An arginine on a strand of the bacterial protein MaoC stands out at this binding site: in the starting model, two aspartates of the binder form salt bridges with it, and a valine rests against it. The binder is an 82-residue minibinder. Every structure and binding outcome described here is computed, not measured.

Target sequence: MGKCVEEFVVGEVSSSPGRTVTETDIVQYSWVSGDTNPMHTDAEYSARSPLGRRIAHGTLGMSICTGLSARMGQFDGTAIAALGVDEWRFLAPIFIGDTVYLRTTVLSARISASKPDRGVVTRQMELLNQHGDVTQRGLMRTMVYSKEGLAAVTSDEQHNSATAFATEG

Starting binder: SDDPNVLVVTARKDGTASARVGRTEVPATSTPTPLMDRRAWIVEATFPNGDRVVVLVIDKGDGSDENTVDVPLRSDDADDAQ

Predicted starting complex, target first:
């Protein structure tokens, strides 16, 4: 079970498992996005570029951040909505064969008195490669249940089911 | 920033803190916290309506006694992601 808004500790740093970026990832992302720029798709073109090799799309890196975040489980069952991405920077290339890791820092948490069932968590997202270089950095904001809000939703589900009969039998 | 949708939070080396939205002060307190061998503070701002915003402020390392962070507030209305 993930964290409710009150359970996010401002200043807390967390890290994901590693995830190797493959040629297949880049090919599939080119198909899904329609971004077939030769810097991602043409080995000869890329070899002559200042970067020397094909690189992952910047937005593929963003997508991988959301996937690594899901693997960390911080919002399992507690996220209500993604609210936005801010100040995203592409700082270094990601090459085929690189292994990337997500590092998150909880920058702020807001609990609403007028809507006490939820709050907003802002995290700094940093995508690091196997050498410890930060390849991308930005902010992600997520609307999250409070403990009160989650308890109310969970209680309604149990009340509306036949689970009470199972506990007797 | 004088933006009414931004909370401006300041932490100071003397242990005081301040916060404001536009020109309106918001009560704030700070507590020192270590962060990867850097000086940092946890600042809690409490709005008149009872809203609470807890913010990490990190010492920029430029010798200033003050460190300031802008915190967007606009994402709490009908703009929720669908």
């Amino acid at each position: 079970m993930g964290k409710c808004v009150e359970e996010f500790v401002v200043g807390e740093v967390s890290s994901s498992p590693g995830r190797t970026v493959t040629e297949t990832d880049i090919v599939q992302y080119s198909w899904v996005s329609g971004d077939t720029n030769p810097m991602h798709t043409d080995a000869e073109y890329s070899a002559r570029s200042p970067l020397g090799r094909r690189i992952a799309h910047g937005t593929l890196g963003m997508s991988i951040c959301t996937g690594l975040s899901a693997r960390m489980g911080q919002f399992d069952g507690t996220a209500i909505a993604a609210l936005g991405v801010d100040e995203w920077r592409f700082l270094a290339p990601i090459f085929i064969g690189d292994t990337v890791y997500l590092r998150t820092t909880v920058l702020s948490a807001r609990i609403s008195a007028s809507k006490p069932d939820r709050g907003v968590v802002t995290r700094q997202m940093e995508l690091l490669n196997q050498h410890g270089d930060v390849t991308q950095r930005g902010l992600m904001r997520t609307m999250v249940y409070s403990k009160e809000g989650l308890a109310a939703v969970t209680s309604d589900e149990q009340h509306n089911s036949a689970t009470a009969f199972a506990t007797e039998g | 920033s004088d933006d009414p949708n931004v909370l401006v939070v300041t932490a100071r080396k003397d242990g005081t803190a301040s916060a404001r939205v536009g020109r309106t002060e918001v009560p704030a307190t700070s507590t020192p916290t270590p962060l990867m061998d850097r000086r940092a503070w946890i600042v809690e701002a409490t709005f008149p309506n009872g809203d609470r915003v807890v913010v990490l402020v990190i010492d920029k390392g430029d010798g200033s006694d003050e460190n300031t962070v802008d915190v967007p507030l606009r994402s709490d209305d009908a703009d929720d992601a669908q």

That arginine is the target's R110. Binder R52, V54 and L56, all on strand 5, make backbone hydrogen bonds with target I111, A109 and L107, respectively. Each trial modifies the reference, the best design so far, which is initially the starting binder.

## Trial 1: I42L

I42, on binder strand 4, packs against target V10. Substituting leucine is predicted to diminish binding, and the reference stays. The variant has no reliable pose from which to read contacts. Both side chains are equally large, so shape may matter: isoleucine branches next to the backbone, which suits strands.

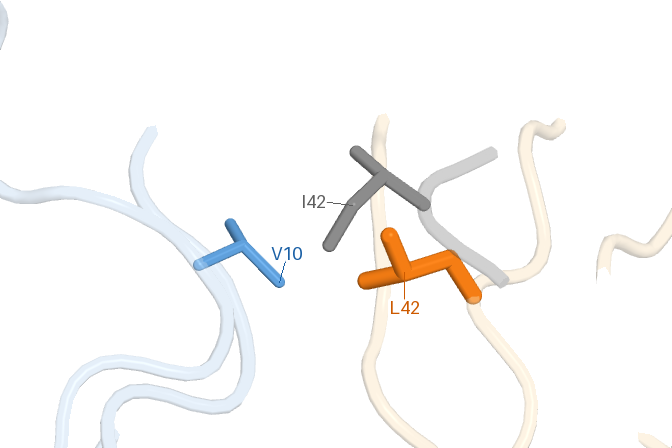
I42L beside target V10, with the old side chain in gray, the new one in orange and the target in blue. Only one of the repeated predictions is pictured each time, with dashes for its possible hydrogen bonds; the text follows the consensus of the predictions, so the two can differ.

## Trial 2: G50D/D76V

Binder G50, on strand 5, grazes target A113, while loop residue D76 forms a salt bridge with target R110. The variant is expected to be a weaker binder and is dropped. Its placement is uncertain. Valine cannot supply the salt bridge, and aspartate restricts the backbone more than glycine does, so either substitution could be responsible.

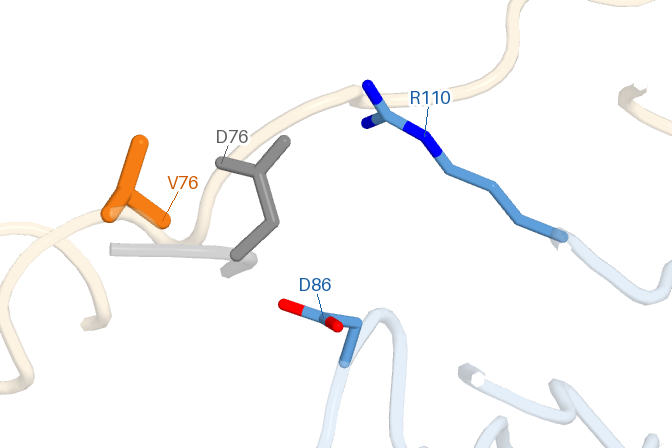
D76V laid onto the reference pose, with target D86 and R110.

## Trial 3: L56I/D76E

The side chain of binder L56 lies against target G11 and L107, and binder D76 pairs with target R110. Together these substitutions are predicted to diminish binding, so neither is kept. No dependable pose emerges. Since both preserve chemical character, altered branching or a longer reach is the likely difficulty.

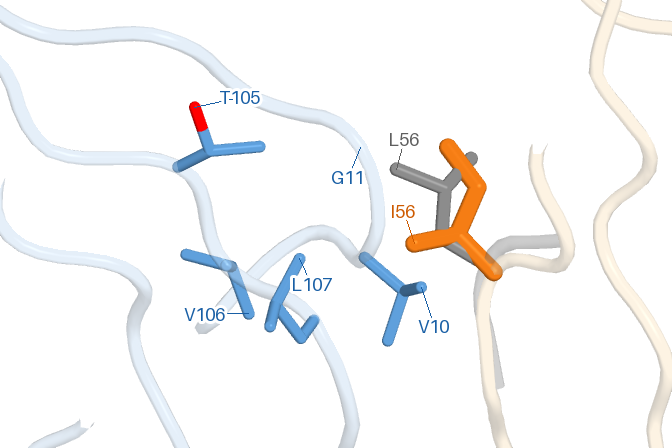
L56I among target V10, G11, T105, V106 and L107.

## Trial 4: I42V/V54W

Binder I42 and V54 both touch target V10 from neighboring strands. The double substitution is predicted to boost binding greatly and becomes the reference.

V42 still meets target V10. W54 keeps the backbone bond to target A109 and spreads its side chain over V10, A109 and I111. The broad indole probably buries nonpolar surface that valine leaves open, while the smaller V42 may make room without giving up branching near the backbone. The trial does not separate their contributions.

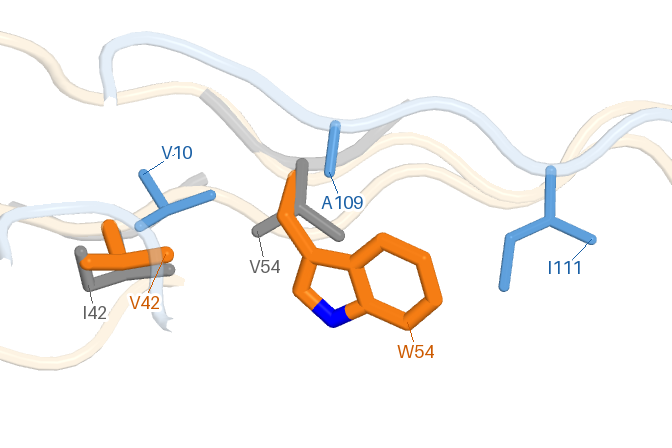
V54W and I42V with target V10, A109 and I111.

## Trial 5: R52W

Binder R52 contacts target I111 through a backbone hydrogen bond. With tryptophan here, the design is expected to be a much weaker binder, and R52 stays. The variant cannot be placed with confidence. A backbone contact does not explain this sensitivity, although a rigid ring might crowd the paired strands or the nearby binder W54.

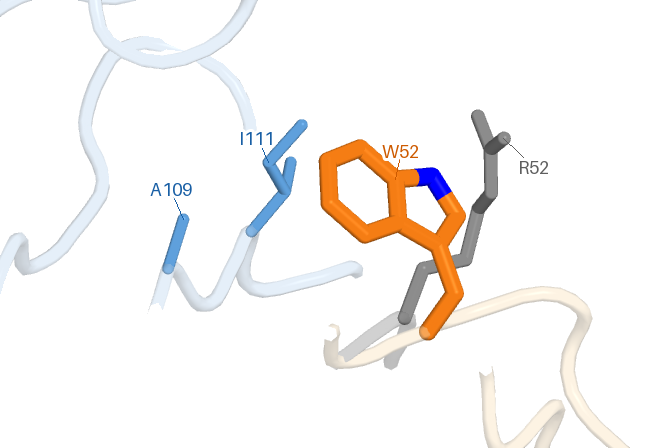
R52W superimposed on the reference pose, beside target A109 and I111.

## Trial 6: M36Y/D80T

Both positions lie in binder loops: M36 rests on target R103, and D80 brushes target L83. Predicted binding is essentially unchanged, so the reference stands. Y36 lies against target V13 instead, T80 has no lasting contact, and binder R74 gains a salt bridge with target D86. These exchanges may offset one another.

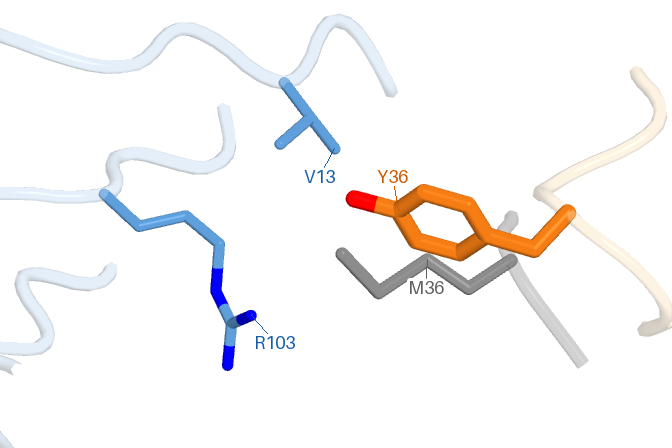
M36Y with target V13 and R103.

## Trial 7: R52W/V53L

Binder R52 bonds to the backbone of target I111, and its neighbor V53 leans on target R110. The pair of substitutions is predicted to diminish binding sharply and is discarded. Again there is no trustworthy pose. R52W alone suffices for a large loss, so V53L evidently fails to rescue it, but its own effect is unknown.

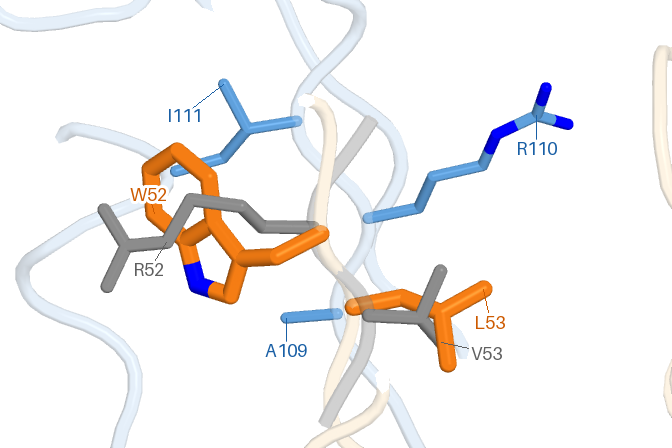
R52W/V53L laid onto the reference pose, with target A109, R110 and I111.

## Trial 8: R52Y/D77E

Binder R52, paired with target I111, changes alongside loop residue D77, which touches target L83 and forms a salt bridge with target R141. A much weaker binder is expected, and the reference holds. The pose is unresolved. An aromatic residue at position 52 may again be the problem, though the longer E77 could also disturb the salt bridge.

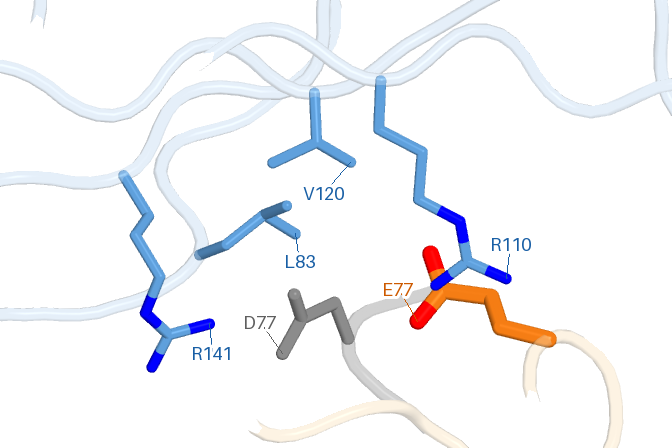
D77E superimposed on the reference pose, among target L83, R110, V120 and R141.

## Trial 9: A11V/W54Q

Binder A11, on strand 1, makes no consistent target contact, whereas W54 covers target V10, A109 and I111. The combination is predicted to diminish binding and is set aside. V11 likewise has no stable contact. Q54 retains the backbone bond and the V10 contact but no longer packs against A109 or I111, which suggests that lost nonpolar coverage is the cause.

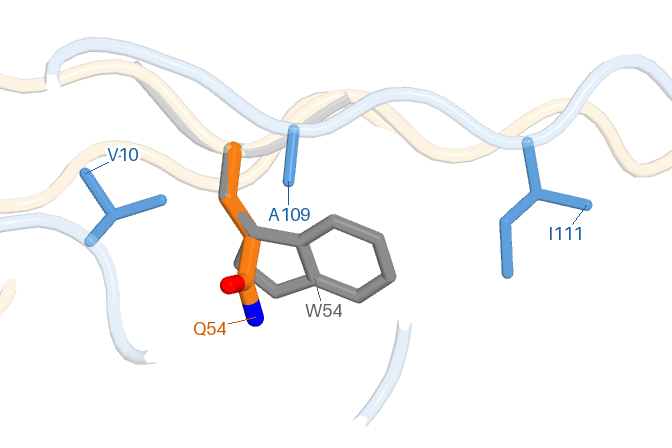
W54Q against target V10, A109 and I111.

## Trial 10: L35V/L56S

L35, on binder strand 3, only skims target G11, V13 and T105, while binder L56 sits against target G11 and L107. This variant is expected to be a far weaker binder and is not retained. No reliable placement is found. Small, polar serine would plausibly forfeit the leucine packing at position 56, though this trial alone cannot assign the loss.

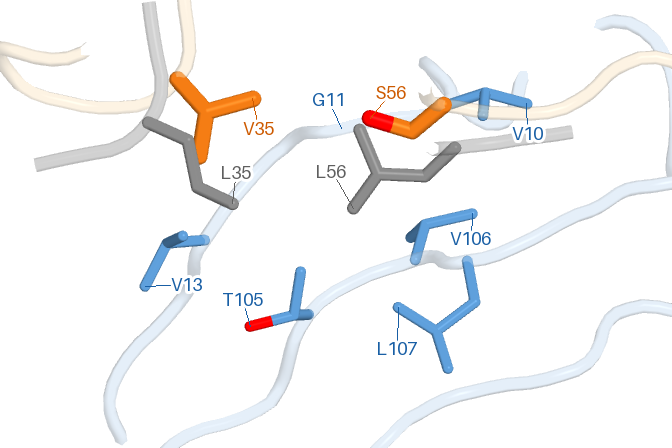
L56S and L35V with target V10, G11, V13, T105, V106 and L107.

## Trial 11: D51S/W54Q

D51, on binder strand 5, forms a salt bridge with target R110, touches S112 and hydrogen-bonds to the A113 backbone. Binder W54 spans target V10, A109 and I111. Replacing both is predicted to diminish binding severely, leaving the reference in place.

S51 keeps only the A113 bond, and Q54 again loses its packing against A109 and I111. Binder D80 gains a hydrogen bond to target S112. The loss exceeds that of trial 9, which also contains W54Q, suggesting that the charge and contacts of D51 matter.

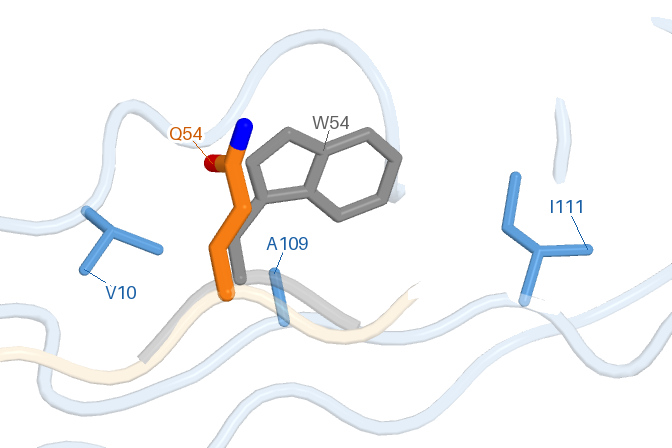
W54Q beside target V10, A109 and I111.

## Trial 12: L35V

Binder L35, in glancing contact with target G11, V13 and T105, now changes alone. The result is expected to be a stronger binder and becomes the reference.

V35 settles against target G11, and binder M36 gains contact with target V13, although binder D51 stops packing against target S112. A shorter side chain may let this region sit closer. The result also points to L56S as the source of the loss in trial 10.

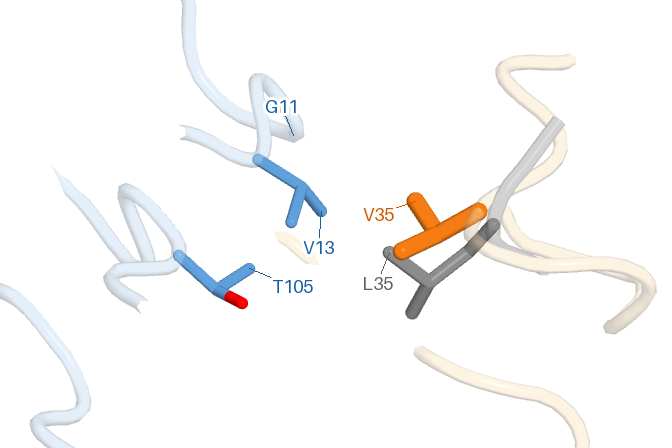
L35V with target G11, V13 and T105.

## Trial 13: L56A/D76R

Binder L56 packs against target G11 and L107. In this reference, binder D76 only brushes target L83 and R141. The substitutions are predicted to diminish binding greatly, and neither is carried forward.

A56 keeps its L107 contacts but loses G11, and R76 finds no steady partner. Binder D51 gains packing against target R110 and S112. Alanine probably leaves a gap, and a new positive charge near the target's arginines may add to the cost.

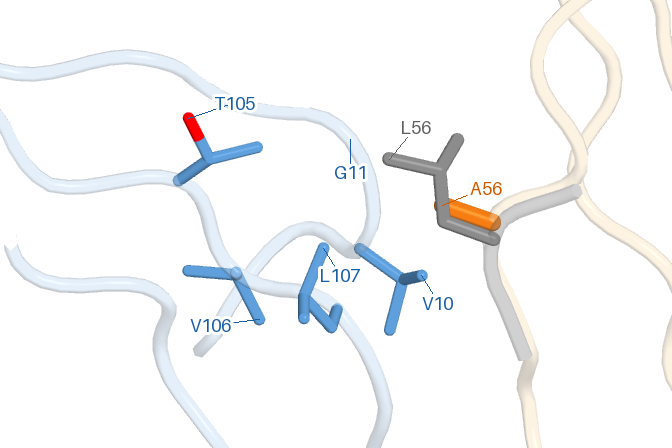
L56A among target V10, G11, T105, V106 and L107.

## Trial 14: P34T/F47L

Neither P34, on binder strand 3, nor F47, on strand 4, contacts the target consistently. Changing both is predicted to boost binding, and the variant becomes the reference.

T34 still has no lasting contact, L47 just reaches target R110, and binder D51 gains packing against target R110 and S112. These small changes explain little. The benefit may be indirect, since threonine restores a backbone amide hydrogen that proline lacks, and leucine may alter the binder's own packing.

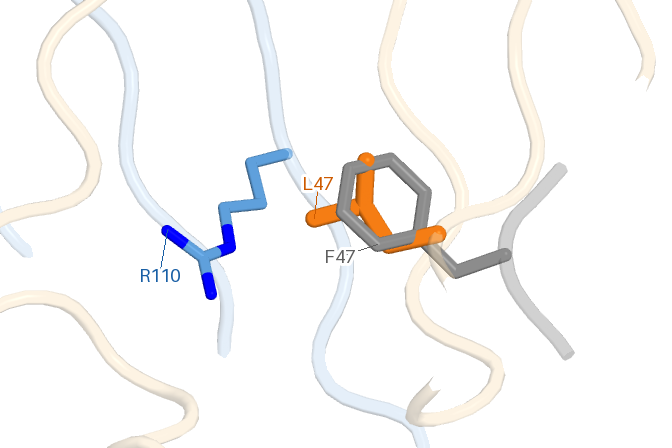
F47L near target R110.

## Trial 15: V35S/D80Q

Binder V35 rests on target G11, and loop residue D80 has no stable partner. The variant is expected to bind about as well as the reference, which is retained.

S35 touches G11 and hydrogen-bonds to its backbone, while Q80 grazes target L83 and M143. Binder M36 loses its contacts with target V13 and R103. The new hydrogen bond may balance that loss, consistent with size mattering more than polarity at position 35.

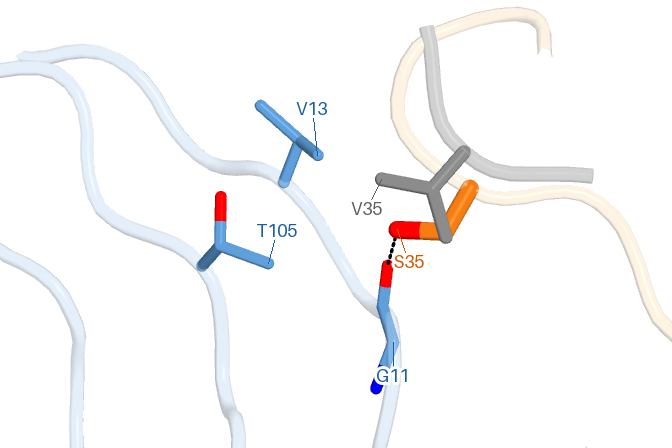
V35S with target G11, V13 and T105.

## Trial 16: D51W/W54S

Binder D51 engages target R110, S112 and A113, and binder W54 covers target V10, A109 and I111. A far weaker binder is expected from this pair, so it is dropped.

W51 lies against S112 and A113 without the salt bridge or hydrogen bond. S54 keeps only the V10 contact and the backbone bond, and binder R74 loses its salt bridge with target D86. Tryptophan at position 51 apparently cannot make up for the missing charge pairing and nonpolar coverage.

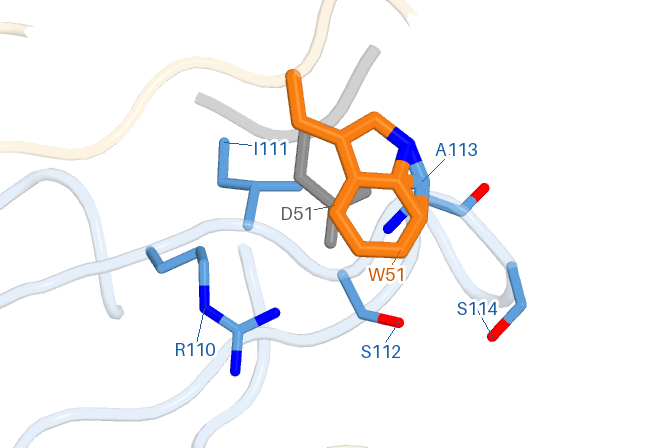
D51W beside target R110, I111, S112, A113 and S114.

## The resulting design

The best design is the reference from trial 14, carrying P34T/L35V/I42V/F47L/V54W. It is expected to be a much stronger binder than the start, and its interface is modelled with confidence.

Final binder: SDDPNVLVVTARKDGTASARVGRTEVPATSTPTTVMDRRAWVVEATLPNGDRVWVLVIDKGDGSDENTVDVPLRSDDADDAQ

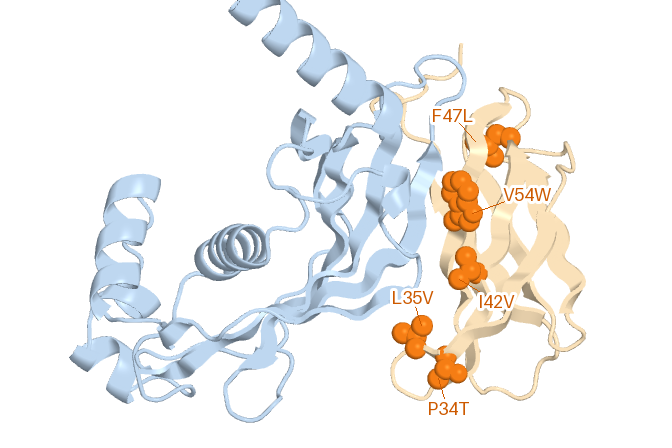
The whole final complex, with the target in pale blue, the binder in pale orange and side chains that differ from the start as orange spheres.

## What the predictions favor

The predictions favor a binder strand that pairs with target L107, A109 and I111 and covers the adjacent nonpolar surface. On the binder, that means a large aromatic residue at 54 and leucine at 56, with valine at 42 beside target V10. A compact residue at binder position 35 suits the approach to target G11.

Acidic side chains complement the target's arginines: binder D51 pairs with R110, which binder V53 also touches, and binder D77 pairs with R141. Binder R74 meets target D86, though it also lies close to the like charge of R141.

The predictions disfavor aromatic residues at binder position 52 and, in the starting design, leucine at 42. Smaller or polar residues at 54 and 56, and loss of the acid at 51, also look best avoided, although that evidence comes from paired substitutions. Several variants keep their backbone bonds yet lose predicted binding, so strand pairing appears to need well-fitted side chains around it.